Substitutions in a minibinder against a Bacteroidota response regulator

The target is a response regulator from Bacteroidota, possibly a single domain of it: MTIFLTDDDSDDCMLFSEALRESHSDVSLNVTTDGVKLMEMLHEMPPSPPMVLFLDLNMPRKNGFECLDEIRKSPNLKDIPIIIFSTSSNTDIIDRTYSQGANYFISKPNSFVLLKKAIEHILSFDSTQLNKKPLREKYVINVA

The starting design is an 87-residue minibinder: MTVREIAEEARRRIRAMERGEVRPAQVVMATRRTVRIARQLRRHGQRRLAQRLYRRYKRAVLRAGGFASPKEERIVRRLFRRWIAAQ

Co-folded model of the target and the binder:
């Protein structure tokens, strides 16, 4: 399993890496720090399954909404499993990303334990769960 | 958000830490949020204010001494080092 993370905040990237190492030290992590770099990487070196992309929404140059749209419109990339990973969780944002074809939505947790739990939960999915567009009622994952 | 609103949010988070209202399990993410707010102040030209609020927060964390684990303490101290290196 290879996890991709796109997030412009280097501290968020560091915290994600620390949480992943504590839970799954054998899983590969690839980090990009903006949407332009993400799209360049995906087009040059399309990831091999099994993989999942954790995508932040608020990024400079090319935001997460734009990346999601471009990925879903690209024949080579359209089936990439995408987890929206955002500090903002209002219903407009959740509904918009669901309509754009994201697979799941996770609000960035308030504790390091919950961050580990969120990662563990996604990694427990089999390929059917991960690649499937869920019913809207199952789209938002709560890791309380 | 205005500079005033950003600074008020930082002060609220610092006071919560000073009063012991932040549980040990929340200290890592509370620190990440406070450091992010301090960076926002610096980006708005408020470098001295950002540094004062950061130092106040760091004192509160270290005085409280309540971390969920030795690993989480190391992560918090790493967040502080990353702030210093970015100065």
């Amino acid at each position: 399993m290879t996890i991709f993370l796109t997030d412009d905040d280097s501290d968020d990237c560091m915290l994600f890496s620390e949480a992943l190492r504590e839970s799954h030290s054998d899983v590969s992590l690839n980090v990009t720090t903006d949407g332009v770099k993400l799209m360049e990487m995906l087009h040059e070196m399309p990831p091999s399954p099994p993989m999942v992309l954790f995508l932040d929404l608020n990024m400079p140059r090319k935001n997460g909404f734009e990346c999601l749209d471009e990925i879903r419109k690209s024949p080579n990339l359209k089936d990439i499993p995408i987890i929206i990973f955002s500090t903002s969780s209002n219903t407009d944002i959740i509904d918009r990303t669901y309509s754009q074809g994201a697979n799941y939505f996770i609000s960035k947790p308030n504790s390091f334990v919950l961050l580990k739990k969120a990662i563990e939960h996604i990694l427990s999915f089999d390929s059917t769960q991960l690649n499937k567009k869920p019913l809207r009622e199952k789209y938002v994952i709560n890791v309380a | 958000m205005t500079v005033r609103e950003i600074a008020e949010e930082a002060r609220r988070r610092i006071r919560a830490m000073e009063r012991g209202e932040v549980r040990p399990a929340q200290v890592v993410m509370a620190t990440r949020r406070t450091v992010r707010i301090a960076r926002q102040l610096r980006r708005h030209g408020q470098r001295r204010l950002a540094q004062r609020l950061y130092r106040r927060y760091k004192r509160a964390v270290l005085r409280a001494g309540g971390f969920a684990s030795p690993k989480e303490e190391r992560i918090v101290r790493r967040l502080f080092r990353r702030w210093i290196a970015a100065q």

Every structure and every effect on binding described here is computed rather than measured.

The first design makes two substitutions in the binder, Val28Trp in helix 2 and Arg82Gln in helix 4, and ranks far worse than the starting design, which remains the baseline. Val28 lies against the target's Leu15 and Phe112. Arg82 hydrogen-bonds to the target's Ser10, forms a salt bridge with Asp11 and rests on Met14. The variant cannot be placed reliably on the target. Tryptophan may be too bulky, and glutamine has no charge to offer Asp11, but the two effects cannot be separated.

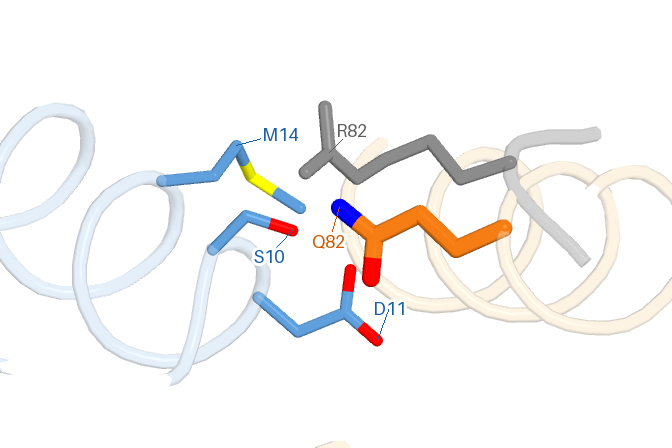
Arg82Gln overlaid on the baseline's pose, with the old side chain in gray, the new one in orange and the target's Ser10, Asp11 and Met14 in blue. Throughout, dashed lines are the polar contacts of just the one model drawn; a bond that most other predictions lack is treated as absent in the text.

Ile75Met, in helix 4, is predicted to diminish binding greatly. In the baseline, Ile75 sits against the target's Glu18 and Phe112, whereas with methionine no dependable binding mode emerges. Both side chains are nonpolar and similar in volume, so shape may be what matters, methionine being unbranched and more flexible.

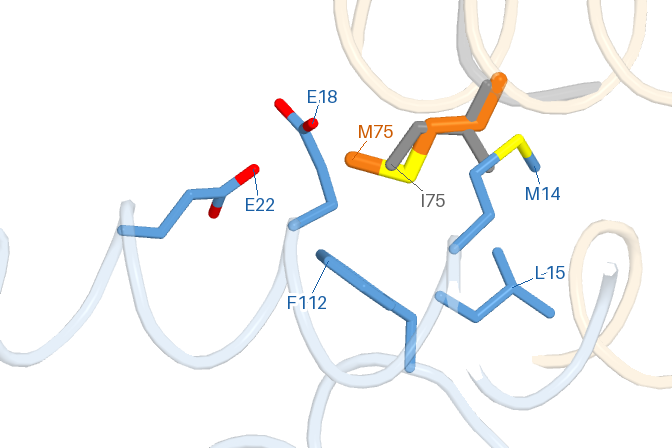
Ile75Met among the target's Met14, Leu15, Glu18, Glu22 and Phe112.

One turn along helix 4, Arg78Tyr is computed to be highly unfavorable. Arginine does two jobs here, leaning on the target's Met14 and pairing its charge with Glu18. Tyrosine could in principle cover a methionine, but it cannot form a salt bridge. That loss is a plausible cause, although the variant's placement is too uncertain to show what the ring does.

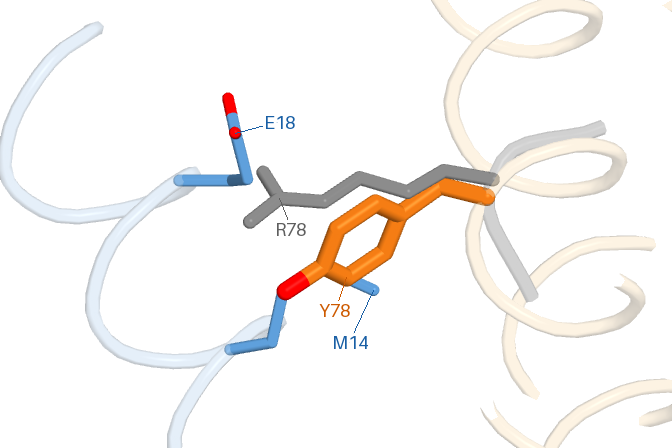
Arg78Tyr overlaid on the baseline's pose, beside the target's Met14 and Glu18.

A design combining Ile75Phe and Arg82Lys ranks far worse than the baseline, and its modelled complex is unreliable. Phenylalanine puts a large, rigid ring where isoleucine meets the target's Glu18 and Phe112. Lysine keeps the positive charge that suits the target's Asp11, but it lacks arginine's reach and the broad, flat head that can also engage Ser10. Either substitution, or both, could be responsible.

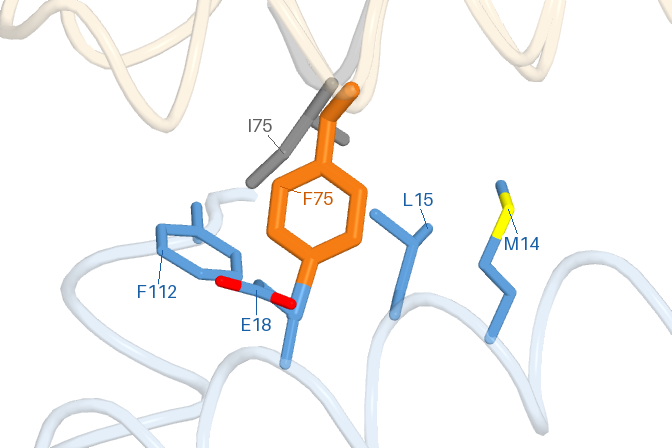
Ile75Phe with the target's Met14, Leu15, Glu18 and Phe112.

With Glu72Asp, also in helix 4, binding is predicted to diminish sharply. The binder's Glu72 lies against the target's Phe112, a reminder that a charged side chain has nonpolar carbons too. Aspartate keeps the charge but is one methylene shorter and a poorer helix former. Either difference might matter, and there is no trustworthy structure of the variant to decide between them.

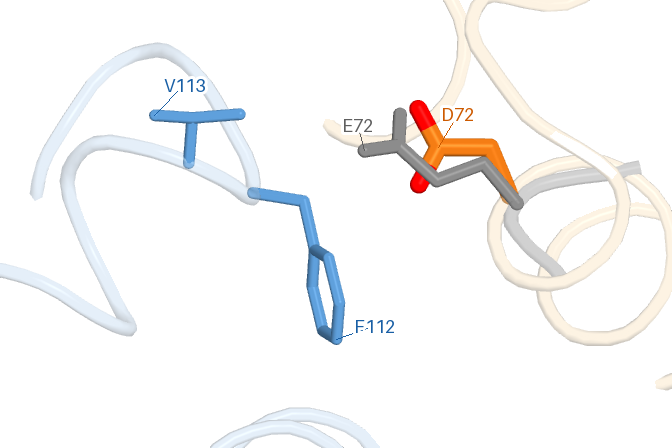
Glu72Asp overlaid on the baseline's pose, near the target's Phe112 and Val113.

Arg82Val ranks far worse, so the starting design is still the baseline. A short, nonpolar valine can supply neither arginine's hydrogen bonding to the target's Ser10 nor its salt bridge with Asp11, and the variant finds no convincing position on the target. Because this substitution is made alone, it shows that a change at position 82 is enough to upset the predicted interface.

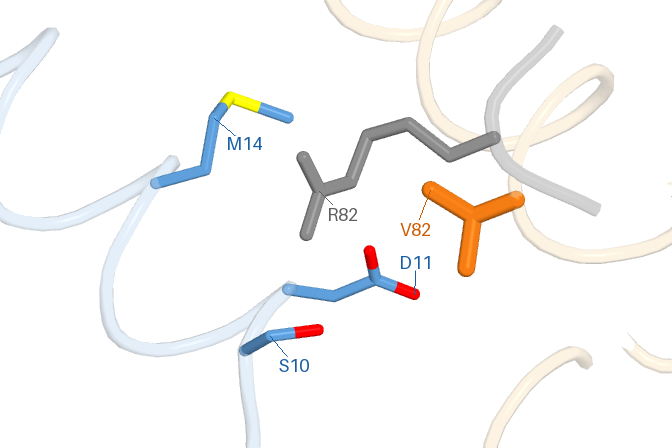
Arg82Val overlaid on the baseline's pose, with the target's Ser10, Asp11 and Met14.

Lys71Leu, in helix 4, is predicted to boost binding greatly. Lysine forms a salt bridge with the target's Glu18 and lies along Glu22, while leucine keeps only the contact with Glu22. The contacts alone therefore do not explain the gain. Leucine favors helices and is cheaper to shield from water, and the lost bridge may be dispensable because the binder's Arg78 also pairs with Glu18. This design becomes the baseline.

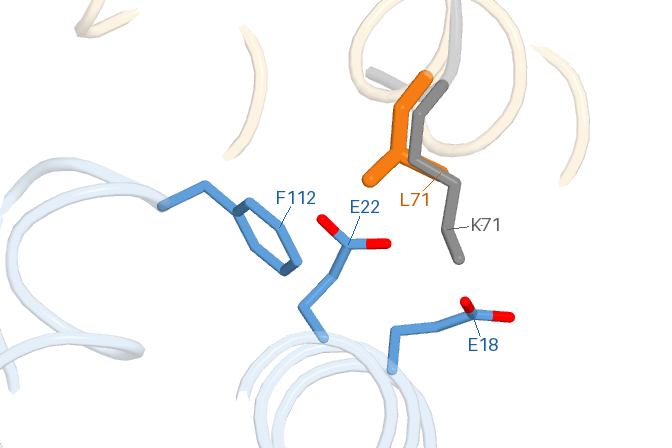
Lys71Leu near the target's Glu18, Glu22 and Phe112.

On this new baseline, Met29Trp in helix 2 is computed to be strongly unfavorable. Methionine fits against the target's Leu15, Asn110, Ser111 and Leu115. Tryptophan keeps most of these neighbors but exchanges Leu115 for Pro109. A flexible chain can probably follow this uneven junction of helices and loop more closely than a flat indole ring can. Met29 stays.

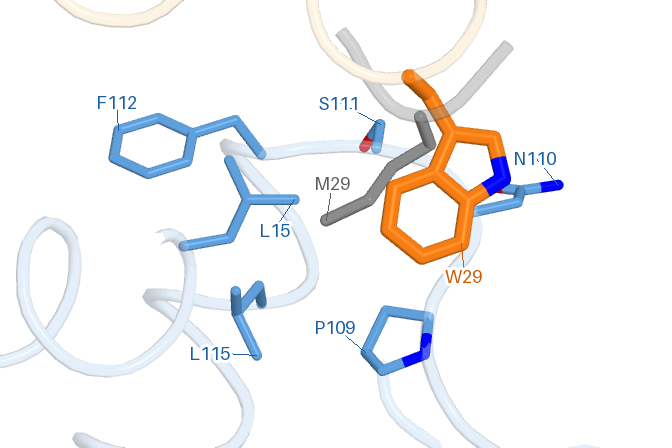
Met29Trp with the target's Leu15, Pro109, Asn110, Ser111, Phe112 and Leu115.

The design carrying Leu79Phe, in helix 4, ranks far worse. Leucine rests on the target's Asp11 and Met14, and phenylalanine touches both while also extending to Leu15. Touching more of the target is not the same as fitting it better. The ring may crowd a space that leucine already fills, though the contacts do not establish this.

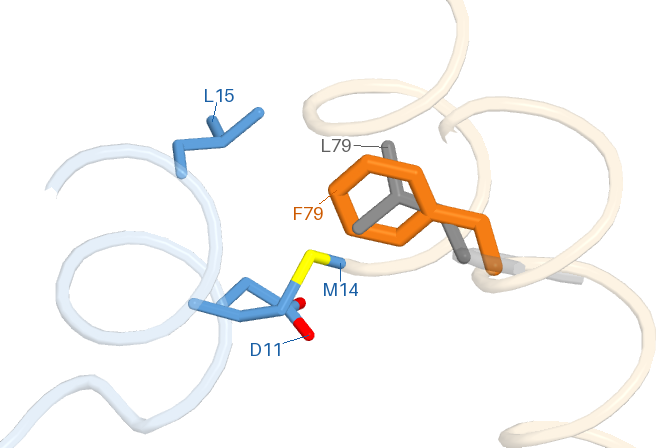
Leu79Phe beside the target's Asp11, Met14 and Leu15.

Together, Arg39Lys in helix 2 and Ile75Leu in helix 4 are predicted to boost binding by a wide margin. In the baseline, Arg39 pairs with the target's Asp11 alone, whereas lysine bridges to both Asp9 and Asp11. Leu75 retains isoleucine's contacts with the target's Glu18 and Phe112 and adds Leu15, which suggests that moving the branch point outward suits this nonpolar patch.

Other binder residues adjust as well. Val28 gains contact with the target's Leu15, Arg32 settles against Asp12 and Arg33 hydrogen-bonds to the backbone of Lys108, while Met29 loses touch with Leu115. Neither substitution is tested alone, so the credit belongs to the pair, and both enter the baseline.

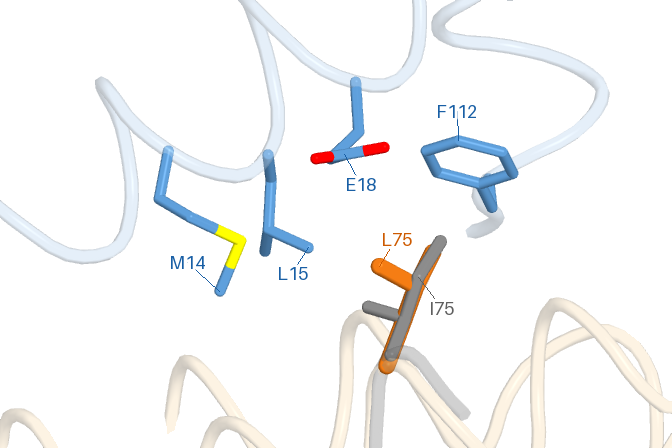
Ile75Leu among the target's Met14, Leu15, Glu18 and Phe112.

Arg32Ala, in helix 2, ranks better. Arginine contacts the target's Asp12 and Leu15 and forms a salt bridge with Asp12, but it also brings a positive charge close to the target's Lys108. Alanine only grazes Asp12 and Leu15. Relief of the repulsion plausibly outweighs the lost bridge. Nearby, the binder's Met29 picks up the target's Phe112, and its Arg36 gives up salt bridges with Asp8 and Asp9 for a simple contact with Asp9. Ala32 is carried forward.

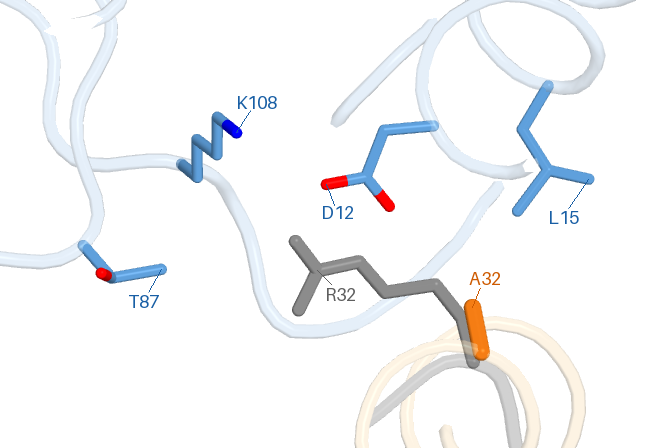
Arg32Ala with the target's Asp12, Leu15, Thr87 and Lys108.

Val35Leu, a turn further along helix 2, leaves predicted binding about the same. Valine and leucine both merely brush the target's Asp11, so the extra carbon apparently finds little to cover. The binder's Arg36 gains salt bridges with the target's Asp8 and Asp56, with no evident benefit. The baseline keeps Val35.

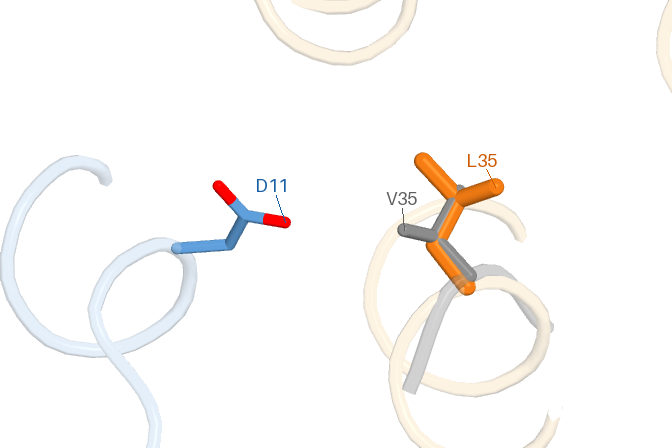
Val35Leu next to the target's Asp11.

Leu75His is computed to be highly unfavorable. Like leucine, histidine lies against the target's Leu15, Glu18 and Phe112, and it adds a hydrogen bond to Glu22. The binder's Leu79 also gains contact with Leu15. The cost may lie in removing a polar ring from water to set it against nonpolar side chains, which the new hydrogen bond would not fully repay.

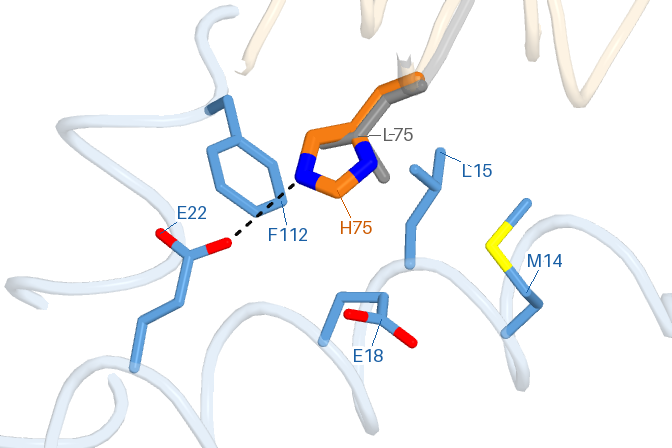
Leu75His among the target's Met14, Leu15, Glu18, Glu22 and Phe112.

At the same position, Leu75Glu ranks far worse than the baseline. Leucine's contacts with the target's Leu15, Glu18 and Phe112 give way to a complex too uncertain to interpret. Glutamate would bring a negative charge to a nonpolar patch bordered by the target's Glu18 and Glu22, so both desolvation and repulsion probably work against it.

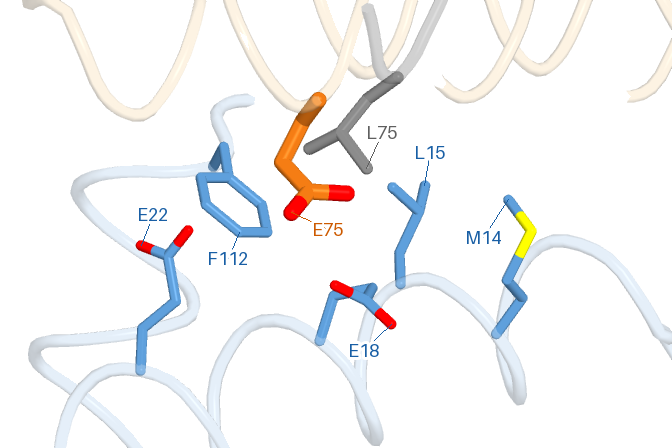
Leu75Glu with the target's Met14, Leu15, Glu18, Glu22 and Phe112.

Back in helix 2, Lys39Gln is predicted to diminish binding. Lysine forms salt bridges with the target's Asp9 and Asp11, while neutral glutamine makes no lasting contact with the target. The binder's Arg36 picks up a bridge to Asp9, but this does not make up the difference. The result suggests that a positive charge is useful at position 39, and lysine stays.

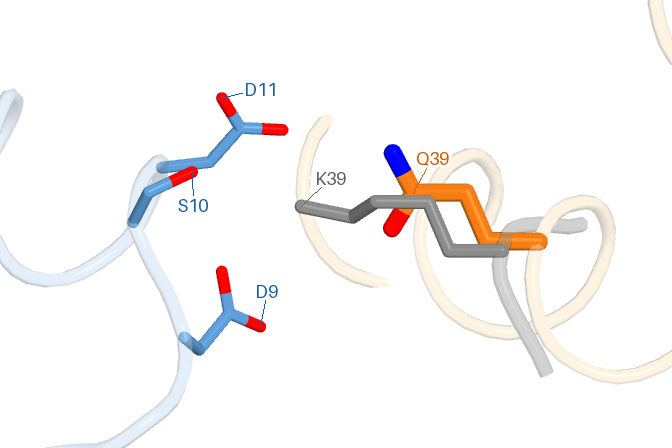
Lys39Gln near the target's Asp9, Ser10 and Asp11.

Leu79Phe, now made on the baseline that includes Ala32, Lys39 and Leu75, ranks far worse. As before, the ring adds the target's Leu15 to leucine's contacts with Asp11 and Met14, and this time the binder's Arg36 gains a salt bridge with Asp9. The same outcome in two backgrounds points to a poor fit of phenylalanine itself.

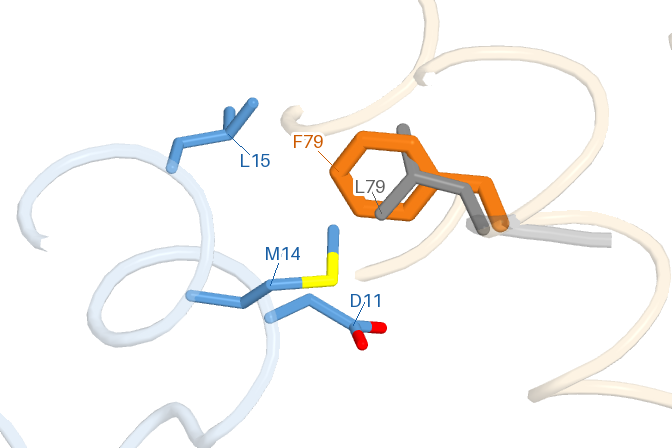
Leu79Phe with the target's Asp11, Met14 and Leu15.

Arg36His, in helix 2, is computed to be roughly neutral. Arginine rests against the target's Asp9, and histidine keeps that contact and adds a hydrogen bond to it. Meanwhile, the binder's Arg33 loses its hydrogen bonds to the backbone of the target's Lys108 and Pro109. The gain and loss may cancel, or position 36 may simply be tolerant. The baseline retains arginine.

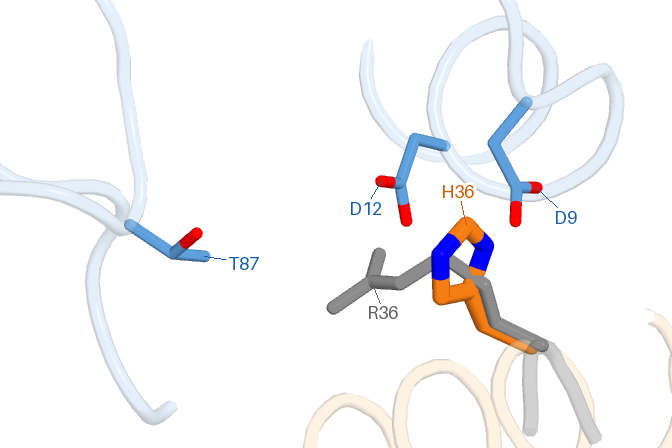
Arg36His beside the target's Asp9, Asp12 and Thr87.

The design pairing Val35Ala with Leu75Tyr ranks worse and is not kept. Alanine, like valine, scarcely reaches the target's Asp11. Tyrosine stays against the target's Glu18 and Phe112 and both touches and hydrogen-bonds to Glu22, but it gives up Leu15. The binder's Arg33 also loses its bond to the backbone of the target's Lys108, and Arg36 parts from Asp9. The contacts make tyrosine the likelier cause, although neither substitution is isolated.

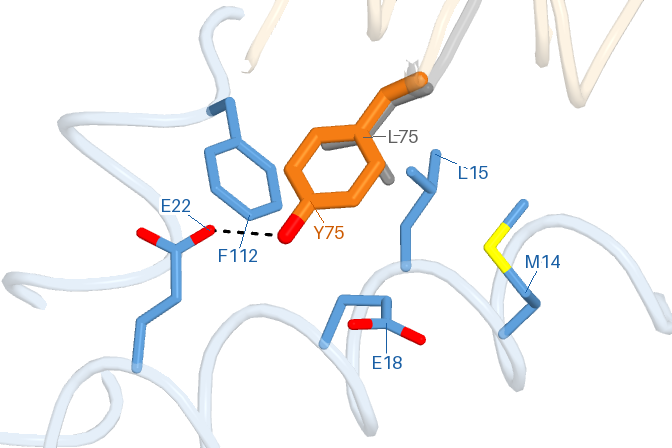
Leu75Tyr among the target's Met14, Leu15, Glu18, Glu22 and Phe112.

Arg82Trp is predicted to diminish binding severely. Arginine's hydrogen bonding to the target's Ser10, salt bridge with Asp11 and contact with Met14 all disappear, leaving tryptophan in glancing contact with Asp11. Elsewhere, the binder's Arg36 bridges to the target's Asp9 and its Leu71 reaches Phe112, without offsetting the loss. Bulk appears to be no replacement for arginine's combination of charge, reach and hydrogen bonding.

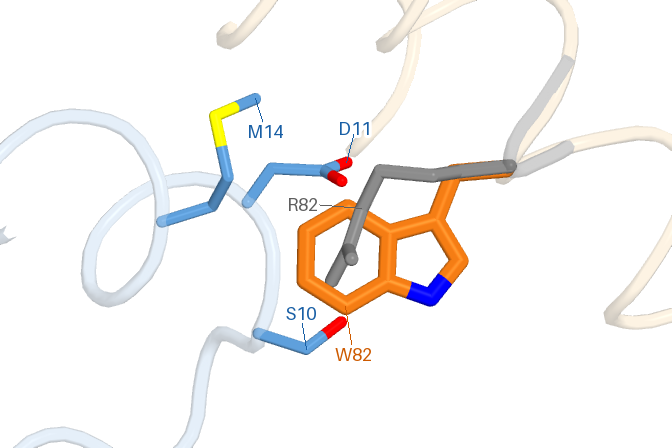
Arg82Trp with the target's Ser10, Asp11 and Met14.

The best design overall carries Arg32Ala, Arg39Lys, Lys71Leu and Ile75Leu. It ranks far better than the starting design, and its interface is predicted with confidence. Its sequence is: MTVREIAEEARRRIRAMERGEVRPAQVVMATARTVRIAKQLRRHGQRRLAQRLYRRYKRAVLRAGGFASPLEERLVRRLFRRWIAAQ

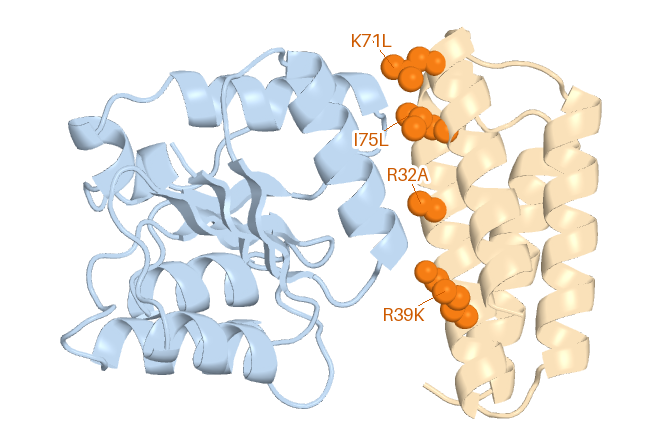
The whole final complex, with the target in pale blue, the binder in pale orange and the side chains that differ from the starting design as orange spheres.

Against this target, the predictions favor a binder whose helices 2 and 4 combine well-placed positive charges with closely fitted nonpolar side chains. Arginine is favored at binder position 82, facing the target's Ser10, Asp11 and Met14, and at 78, facing Met14 and Glu18. Lysine at 39 suits the target's Asp9 and Asp11. Positive charge is not welcome everywhere, however. At position 32, near the target's Lys108, alanine ranks above arginine, and at 71 leucine ranks far above lysine.

Over the target's Met14, Leu15 and Phe112, the predictions favor nonaromatic side chains of moderate size: leucine at binder positions 75 and 79, methionine at 29, and glutamate rather than aspartate at 72. The binder's Val28 also covers this patch, though it is varied only as part of a pair, and its Arg33 holds the target's backbone at Lys108 and Pro109 but is never varied. Positions 35 and 36 tolerate leucine and histidine respectively. The predictions argue against aromatic rings at 29, 78, 79 and 82, against histidine, glutamate or methionine at 75, and against judging a substitution by the contacts it adds without asking whether the side chain suits its surroundings.